# Refining an antibody Fv against a DUF3870 protein

The target is a DUF3870 domain-containing protein from Eubacteriales, possibly shown here as a single domain. The binding site is mostly helical, with adjoining loops and a short stretch of strand.

Target sequence: MEGKTHLFSGHAQLPKGIPMRDHLDRATALLEVDLERHIVVKASFITVLPHTSEFLSSIVKGYDLTQGIGPLIREIEGRAHLNSIRAFCKATEIAYEHYREYIKMLNSVDLDEAGFKSHC

The binder is an antibody Fv with heavy (HC) and light (LC) variable domains, numbered sequentially along each chain.

Starting binder: VH: EVQLVESGAEVKKPGASVKVSCKASGYDSTDYVIHWVRQAPGQRLEWMGWISMAVDLPKYSQKFQDRVTITRDTSASTAYMELSSLRSEDTAIYYCARLPNLNNKGLRIEPEYYRSYWGQGTLVTVSS VL: QSALTQPASVSGSPGQSITISCTGTSSDVGDYNYGSWFQQHPGKAPKLMLYDVSKRPSGVSSRFSGSKSGNTASLTISGLQAEDEADYYCSSQASNNVLVFGGGTKLTVL

Predicted starting complex, target first:
């Protein structure tokens, strides 16, 4: 557990009628998180062009999730001027919600430590 | 205008618990963490812990981790600090504070993020 | 590491420059943010004067400057004024958001 990273994924529908949709049905975001520091150590996006994936990943890498996802989404929207950008922002939000759900589950296990075994 | 407003002063007996509230206003509380810092009369500042308002994730000082519980209510934009098993040396002013998170310094460039905001302080007196 | 060492007191005359030191040890969590400084007047909450070694929040006078060499951060106050008389605390932030305060330095303006 300590020192290991965890991977969280999110997917969102790409808008119809944009070029990227001709090749992909969904925007996909992956967040690899250090759960000791709550920092995104690596992020990946499934896109058509490598430049797009590399640029989005560069914005997200190093982000401290303890201050929520809002500032990160605003940074992505402010710097990545893509027709698909709202879909990638939604995918990122979904990955973040999976992270939040996992943290919530860990906190419940801590409360039940004395009388109940973790199910992970 | 950013404000942190704490609950009023408290007088407690040894062995009791105290719960101090910190209501944030004038900003989106989920964009920041809230720190708890205490100061006994004539003494240094002591960091007690913080809470991520967004993730509901507390972190505690090693000194206080066995007695402190930090929680939040996002709908009320309020953080809470509860200190149990009180002793006379717990007599202090308890502050909540919004401080910049320097881990995101390359991502957060707005000047307002780097201003500190503190509650007015809550005097907790522990006496027999 | 969780200890930051400051002198207990320093003093200076109006118009002089003074320097307050803050010495820590290396951390096993990697890089951390040294060199935040708080000013506290009696009966008041602290105020952040410097962060990230040398950066000033908006509204803080350019008379306050900071530097770092090795494990020692320094706060320098130039053109010392009577209202600078206060307690000064250095702090550091580890990458996991753990915050550490130094013991504080009482600045007296003579």
């Amino acid at each position: 557990m300590e020192g290991k990273t965890h991977l969280f994924s999110g997917h969102a529908q790409l808008p119809k009628g944009i070029p990227m949709r001709d090749h992909l049905d969904r925007a996909t975001a992956l967040l690899e998180v250090d759960l000791e520091r709550h920092i995104v150590v690596k992020a990946s996006f499934i896109t058509v062009l490598p430049h797009t994936s590399e640029f989005l990943s560069s914005i997200v890498k190093g982000y401290d999730l303890t201050q929520g996802i809002g500032p990160l989404i605003r940074e992505i929207e402010g710097r990545a001027h893509l027709n698909s950008i709202r879909a990638f922002c939604k995918a990122t939000e979904i990955a973040y919600e999976h992270y939040r759900e996992y943290i919530k589950m860990l906190n419940s296990v801590d409360l039940d430590e004395a009388g109940f075994k973790s199910h992970c | 205008e950013v404000q942190l407003v704490e609950s009023g002063a408290e007088v407690k007996k040894p062995g009791a618990s105290v719960k101090v509230s910190c209501k944030a206003s004038g900003y989106d509380s989920t964009d920041y963490v809230i720190h708890w810092v205490r100061q006994a009369p004539g003494q240094r500042l002591e960091w007690m812990g913080w809470i991520s308002m967004a993730v509901d994730l507390p972190k505690y000082s090693q000194k206080f981790q066995d007695r402190v519980t930090i929680t939040r209510d996002t709908s009320a934009s309020t953080a809470y600090m509860e200190l149990s098993s009180l002793r006379s040396e717990d007599t202090a002013i308890y502050y909540c504070a919004r401080l910049p998170n320097l881990n995101n310094k390359g991502l957060r460039i707005e000047p307002e993020y780097y201003r500190s905001y503190w509650g007015q302080g809550t005097l907790v007196t522990v006496s027999s | 590491q969780s200890a930051l060492t400051q002198p207990a007191s320093v003093s200076g005359s109006p118009g002089q420059s003074i320097t307050i030191s803050c010495t820590g040890t290396s951390s096993d969590v990697g890089d951390y943010n040294y060199g935040s400084w708080f000013q506290q007047h009696p009966g008041k909450a602290p105020k952040l004067m410097l962060y990230d070694v040398s950066k000033r929040p908006s509204g803080v006078s350019s008379r306050f400057s900071g530097s770092k060499s090795g494990n020692t951060a320094s706060l320098t106050i130039s053109g010392l004024q009577a209202e600078d008389e206060a307690d000064y605390y250095c702090s550091s932030q580890a990458s996991n958001n753990v915050l550490v305060f130094g013991g504080g330095t009482k600045l007296t303006v003579l």

All structures and binding outcomes here are computed, and none is measured. Each step makes one mutation in the parent sequence, the best design so far.

## Step 1: HC I109F

Introduced into this binder, HC I109F is a predicted improvement for binding. In CDR-H3, Ile109 has no steady contact, whereas Phe109 packs against target Glu75, Gly78 and Arg79. Its backbone and that of HC Arg108 now hydrogen-bond to Glu75. The ring probably exploits the space over glycine, outweighing a few contacts lost elsewhere. The mutation joins the parent sequence.

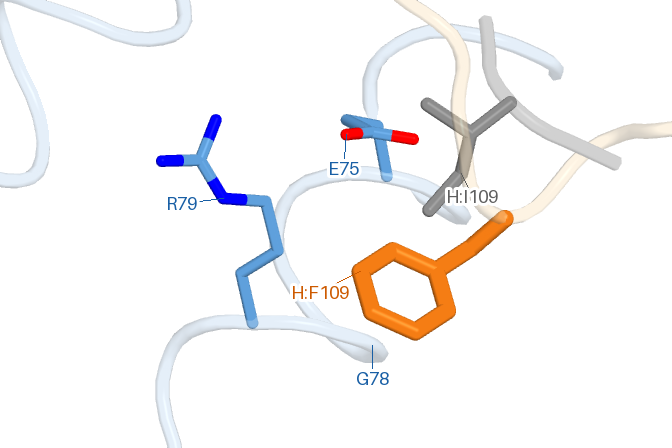
HC I109F (old side chain gray, new orange) beside target Glu75, Gly78 and Arg79 (blue), with the old binder laid onto the new pose. Dashes in these pictures mark polar contacts in a single prediction; only those that persist from model to model count as bonds in the text.

## Step 2: HC L57R

The modeled complex suggests that HC L57R, versus the parent sequence, greatly loosens binding. Leu57 in CDR-H2 rests against target His38. The arginine variant cannot be placed reliably, so there are no new contacts to interpret, though a long, charged side chain may not suit this spot. Leucine stays.

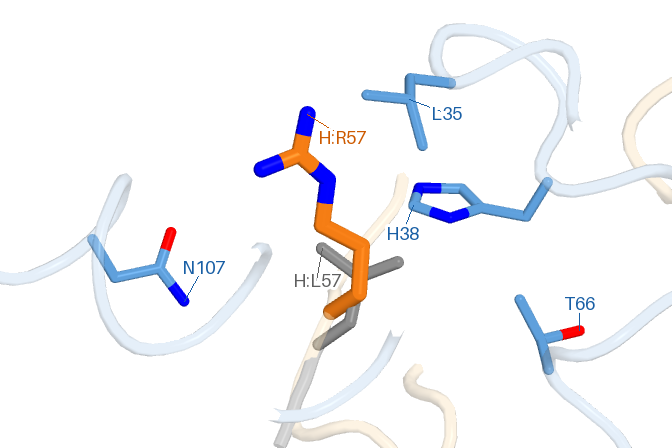
HC L57R with target Leu35, His38, Thr66 and Asn107.

## Step 3: HC S52T

Bottom line on HC S52T: much poorer predicted binding. Ser52 in CDR-H2 sits against target Thr66 and hydrogen-bonds to its backbone. Threonine keeps the packing but loses the bond, and HC Val55 leaves target Tyr99. The added methyl probably misaligns the hydroxyl, and new CDR-H3 contacts with target Asp64 do not compensate. Serine stays.

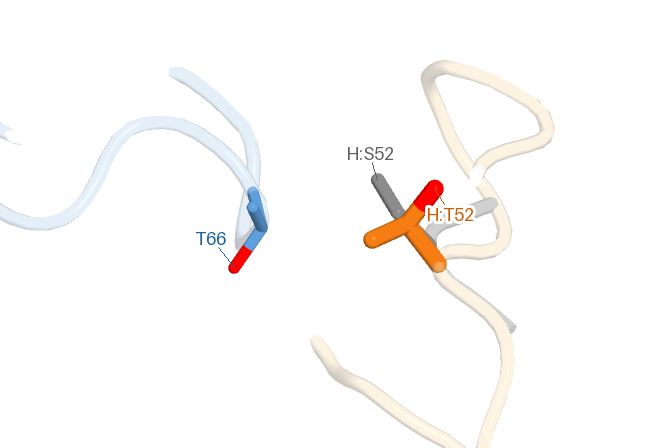
HC S52T with target Thr66.

## Step 4: HC L107N

Relative to the parent sequence, HC L107N leaves the predicted association about the same. Leu107 in CDR-H3 touches target Tyr63, Pro71 and Glu75, while asparagine holds no steady contact. The loop may compensate, since HC Phe109 reaches Tyr63 and HC Arg108 bonds to the backbone of target Ile59 instead of to Glu75. The mutation is not kept.

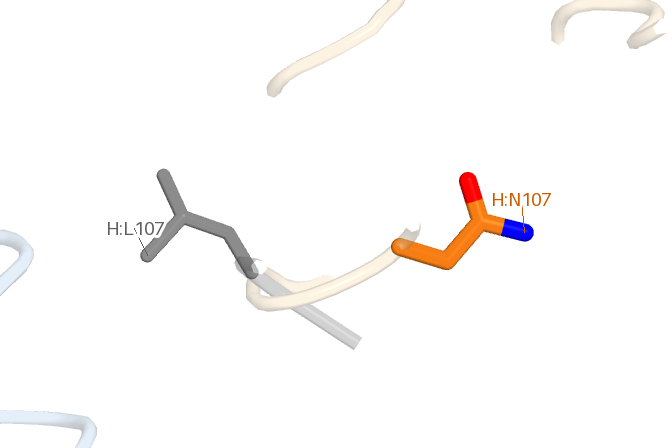
HC L107N, with the old binder laid onto the new pose and no target residue near enough to draw.

## Step 5: HC N103H

In this binder, HC N103H is a neutral change for predicted binding. Asn103 in CDR-H3 only grazes target Asp64, and histidine only grazes target Gly62. HC Asn101 gains packing on Asp64, but swapping one marginal contact for another seems to matter little. Asparagine stays.

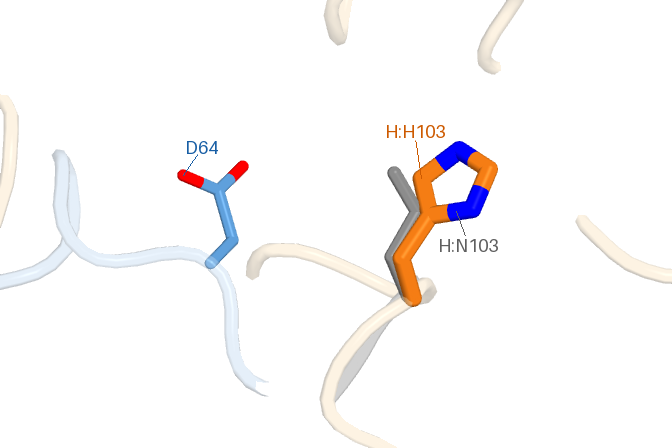
HC N103H with target Asp64.

## Step 6: HC R108P

The model suggests that HC R108P does not appreciably change binding. Arg108 in CDR-H3 makes a backbone hydrogen bond to target Glu75 but lies near the like charge of target Arg79. Proline, lacking an amide hydrogen, packs against Glu75 instead. Losing the bond and relieving the repulsion may cancel out. The parent sequence is unchanged.

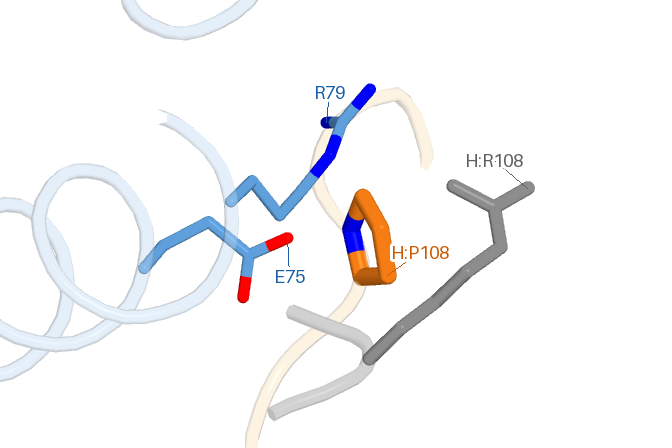
HC R108P with target Glu75 and Arg79.

## Step 7: HC W50F

Bottom line on HC W50F: predicted binding essentially unaffected. Trp50 in CDR-H2 leans on target Thr66, and the smaller phenylalanine makes no lasting contact. LC Asn97 regains a hydrogen bond to target Asp64, so the lost packing is probably minor or offset. Tryptophan stays.

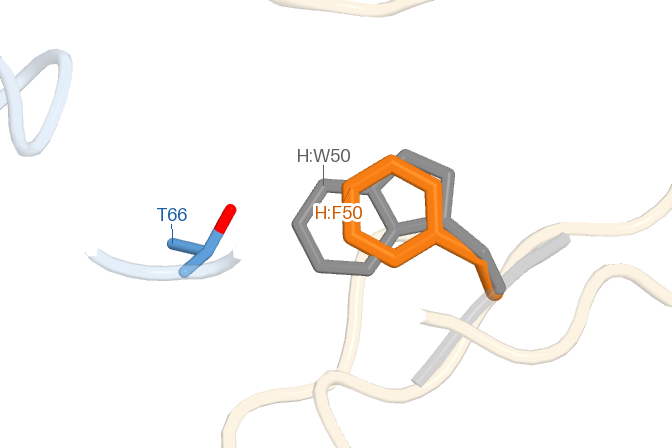
HC W50F with target Thr66.

## Step 8: HC V55Y

Relative to the parent sequence, HC V55Y sharply weakens the predicted association. Val55 in CDR-H2 nestles against target Tyr99 and Ile103. Tyrosine yields no dependable model of the complex, so the cause is uncertain, but a large, rigid ring may not fit this hydrophobic patch. The mutation is dropped.

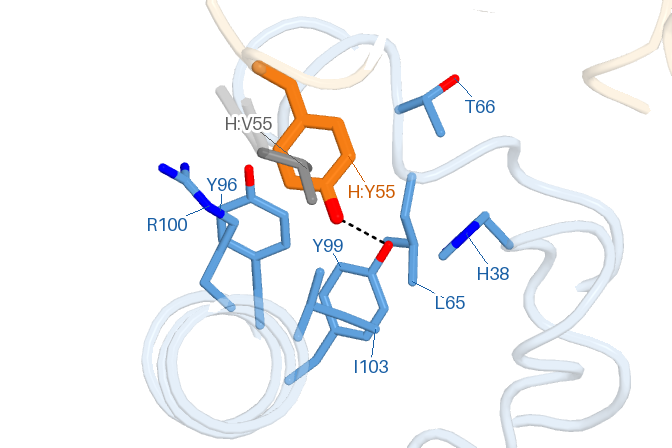
HC V55Y with target His38, Leu65, Thr66, Tyr96, Tyr99, Arg100 and Ile103.

## Step 9: HC V55M

Introduced into this binder, HC V55M is neutral for predicted binding. Methionine meets target Tyr99 and Ile103 just as valine does. Unlike tyrosine, it is flexible and can presumably bend to fit, but its length reaches no new partner. Valine stays.

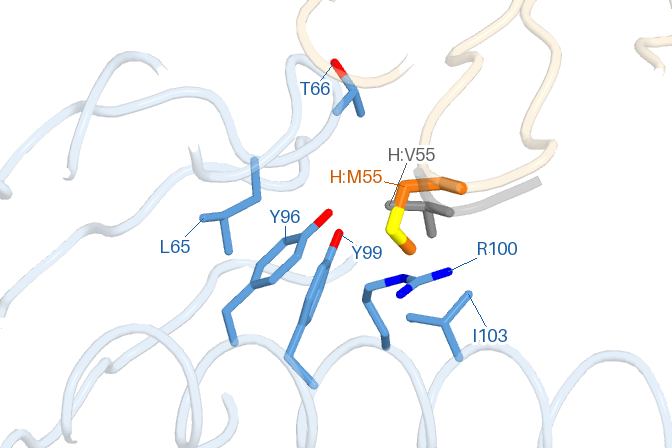
HC V55M with target Leu65, Thr66, Tyr96, Tyr99, Arg100 and Ile103.

## Step 10: HC E110S

The modeled complex suggests that HC E110S tightens binding. Glu110 in CDR-H3 forms a salt bridge with target Arg74; serine hydrogen-bonds to Arg74 and packs against target Pro71. HC Asn101 and Asn103 also gain contacts with target Asp64, and HC Arg108 forms a salt bridge with target Glu75. A smaller residue probably lets the loop settle better. The mutation is carried forward.

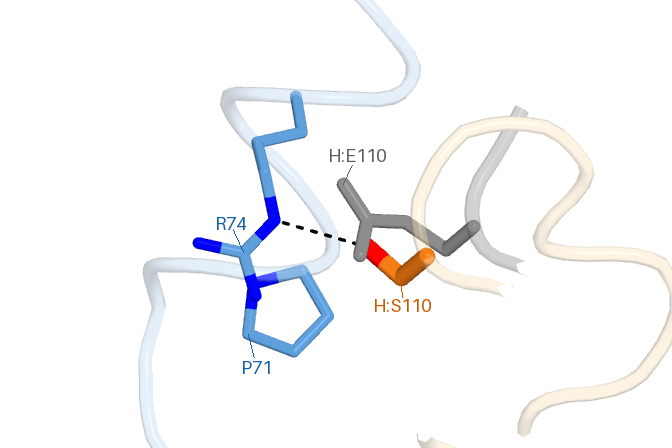
HC E110S with target Pro71 and Arg74.

## Step 11: HC L107W

Bottom line on HC L107W: far poorer predicted binding. Leucine here touches target Tyr63. Tryptophan spreads across target Gly62, Tyr63, Leu72 and Glu75 and hydrogen-bonds to the backbone of Ile59. However, HC Asp31, Val33 and Asn101 lose contacts with target Gly70, Gln67 and Asp64, respectively. Since the smaller asparagine is tolerated, bulk probably displaces the surrounding loops. Leucine stays.

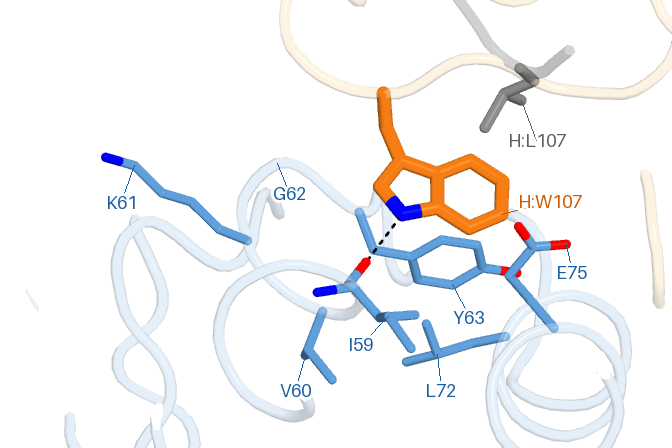
HC L107W with target Ile59, Val60, Lys61, Gly62, Tyr63, Leu72 and Glu75, the old binder laid onto the new pose.

## Step 12: LC D31G

Compared with the parent sequence, LC D31G barely alters the predicted association. Neither aspartate nor glycine at this CDR-L1 position contacts the target consistently, which likely explains the indifference. The mutation is not kept.

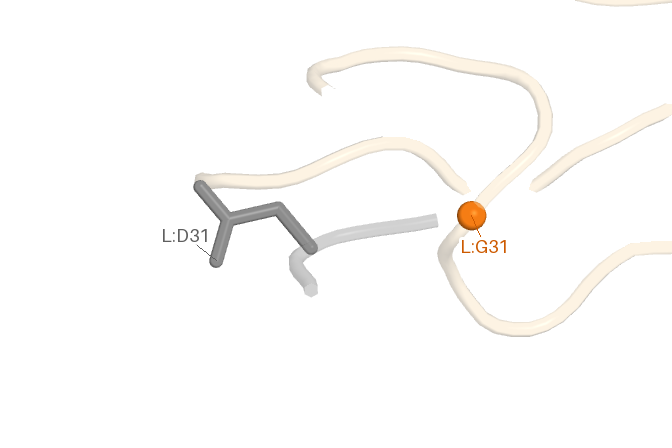
LC D31G, with the old binder laid onto the new pose and no target residue within drawing range.

## Step 13: HC D31A

In this binder, HC D31A is a major setback for predicted binding. Asp31 in CDR-H1 hydrogen-bonds to the backbone of target Gly70, packs against Pro71 and forms a salt bridge with Arg74. Alanine retains only the packing, and HC Val33, Asn103 and Arg108 also lose contacts. The carboxylate appears to anchor the binder at the start of this target helix, so aspartate stays.

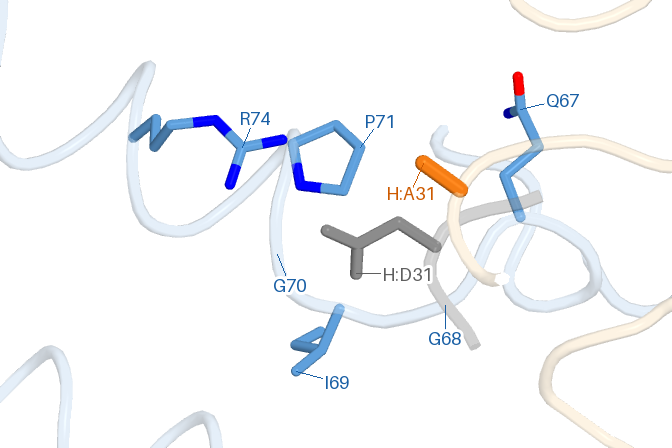
HC D31A with target Gln67, Gly68, Ile69, Gly70, Pro71 and Arg74.

## Step 14: HC Y32F

The model suggests that HC Y32F strengthens binding. Tyr32 in CDR-H1 only brushes target Thr66 and Gln67, whereas Phe32 makes a backbone-to-backbone hydrogen bond with Gln67. HC Val33 and Asn101 lose their packing on Gln67, HC Asp31 gains packing on target Gly68, and the salt bridge to target Arg74 passes from Asp31 to HC Glu112. Removing the hydroxyl probably lets the loop reseat. The mutation joins the parent sequence.

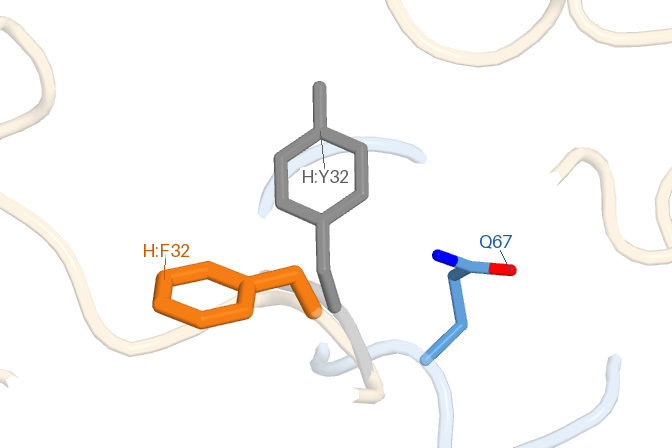
HC Y32F with target Gln67.

## Step 15: HC S110A

Bottom line on HC S110A: predicted binding about the same. Alanine keeps serine's packing against target Pro71 but cannot hydrogen-bond to target Arg74. This suggests that the advantage over glutamate owes little to the hydroxyl, and more to small size or loss of the charge. Serine stays.

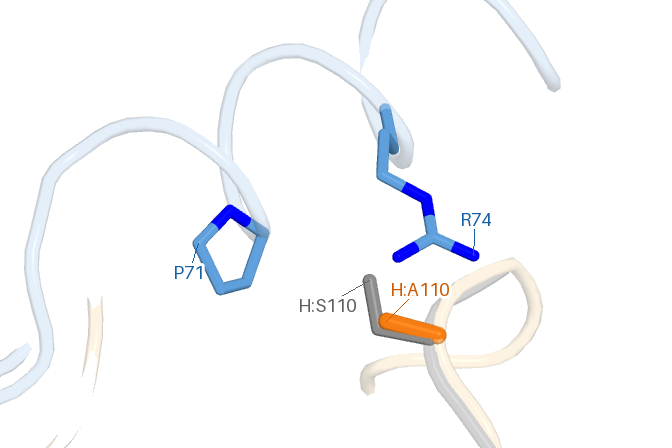
HC S110A with target Pro71 and Arg74.

## Step 16: HC R108V

Relative to the parent sequence, HC R108V leaves the predicted association essentially unchanged. Valine preserves arginine's backbone hydrogen bond to target Glu75, with some shuffling of contacts around target Gln67 and Pro71. As proline is also tolerated, this side chain appears to matter little. Arginine stays.

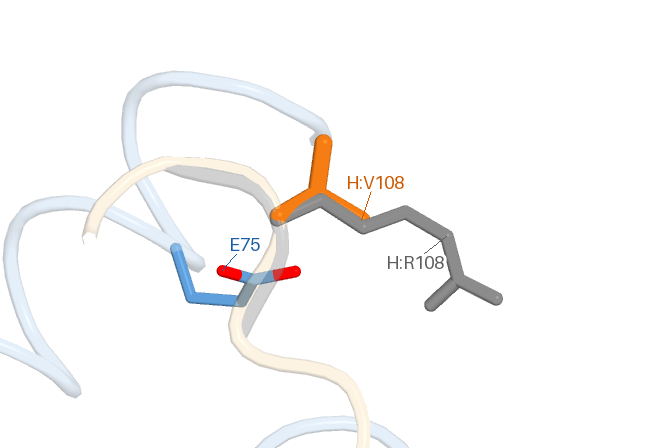
HC R108V with target Glu75.

## The resulting design

The best design carries HC Y32F, I109F and E110S. It is predicted to bind far better than the starting binder, and its interface is modeled with confidence.

Final binder: VH: EVQLVESGAEVKKPGASVKVSCKASGYDSTDFVIHWVRQAPGQRLEWMGWISMAVDLPKYSQKFQDRVTITRDTSASTAYMELSSLRSEDTAIYYCARLPNLNNKGLRFSPEYYRSYWGQGTLVTVSS VL: QSALTQPASVSGSPGQSITISCTGTSSDVGDYNYGSWFQQHPGKAPKLMLYDVSKRPSGVSSRFSGSKSGNTASLTISGLQAEDEADYYCSSQASNNVLVFGGGTKLTVL

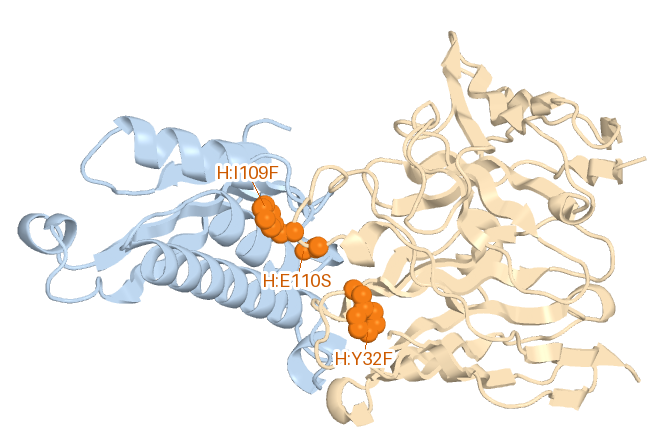
The whole final complex, with the target pale blue, the binder pale orange and the side chains that differ from the start as orange spheres.

## What this target wants

The predictions favor an interface carried by the heavy chain. In CDR-H1, they favor aspartate at HC 31 to bond with the target backbone around Gly70, and phenylalanine at HC 32 beside target Gln67. In CDR-H2, they favor serine at HC 52 for target Thr66, a non-aromatic hydrophobe at HC 55 for Tyr99 and Ile103, and leucine at HC 57 for His38. In CDR-H3, they favor phenylalanine at HC 109 over target Gly78 and a small, uncharged residue at HC 110 against Pro71.

HC 50, 103 and 108 and LC 31 tolerate the substitutions tried. The predictions warn against large rings at HC 55 or 107, arginine at HC 57, threonine at HC 52 and removing the carboxylate at HC 31. Extra contacts at one position are no guarantee of better predicted binding, so check what the neighboring loops give up.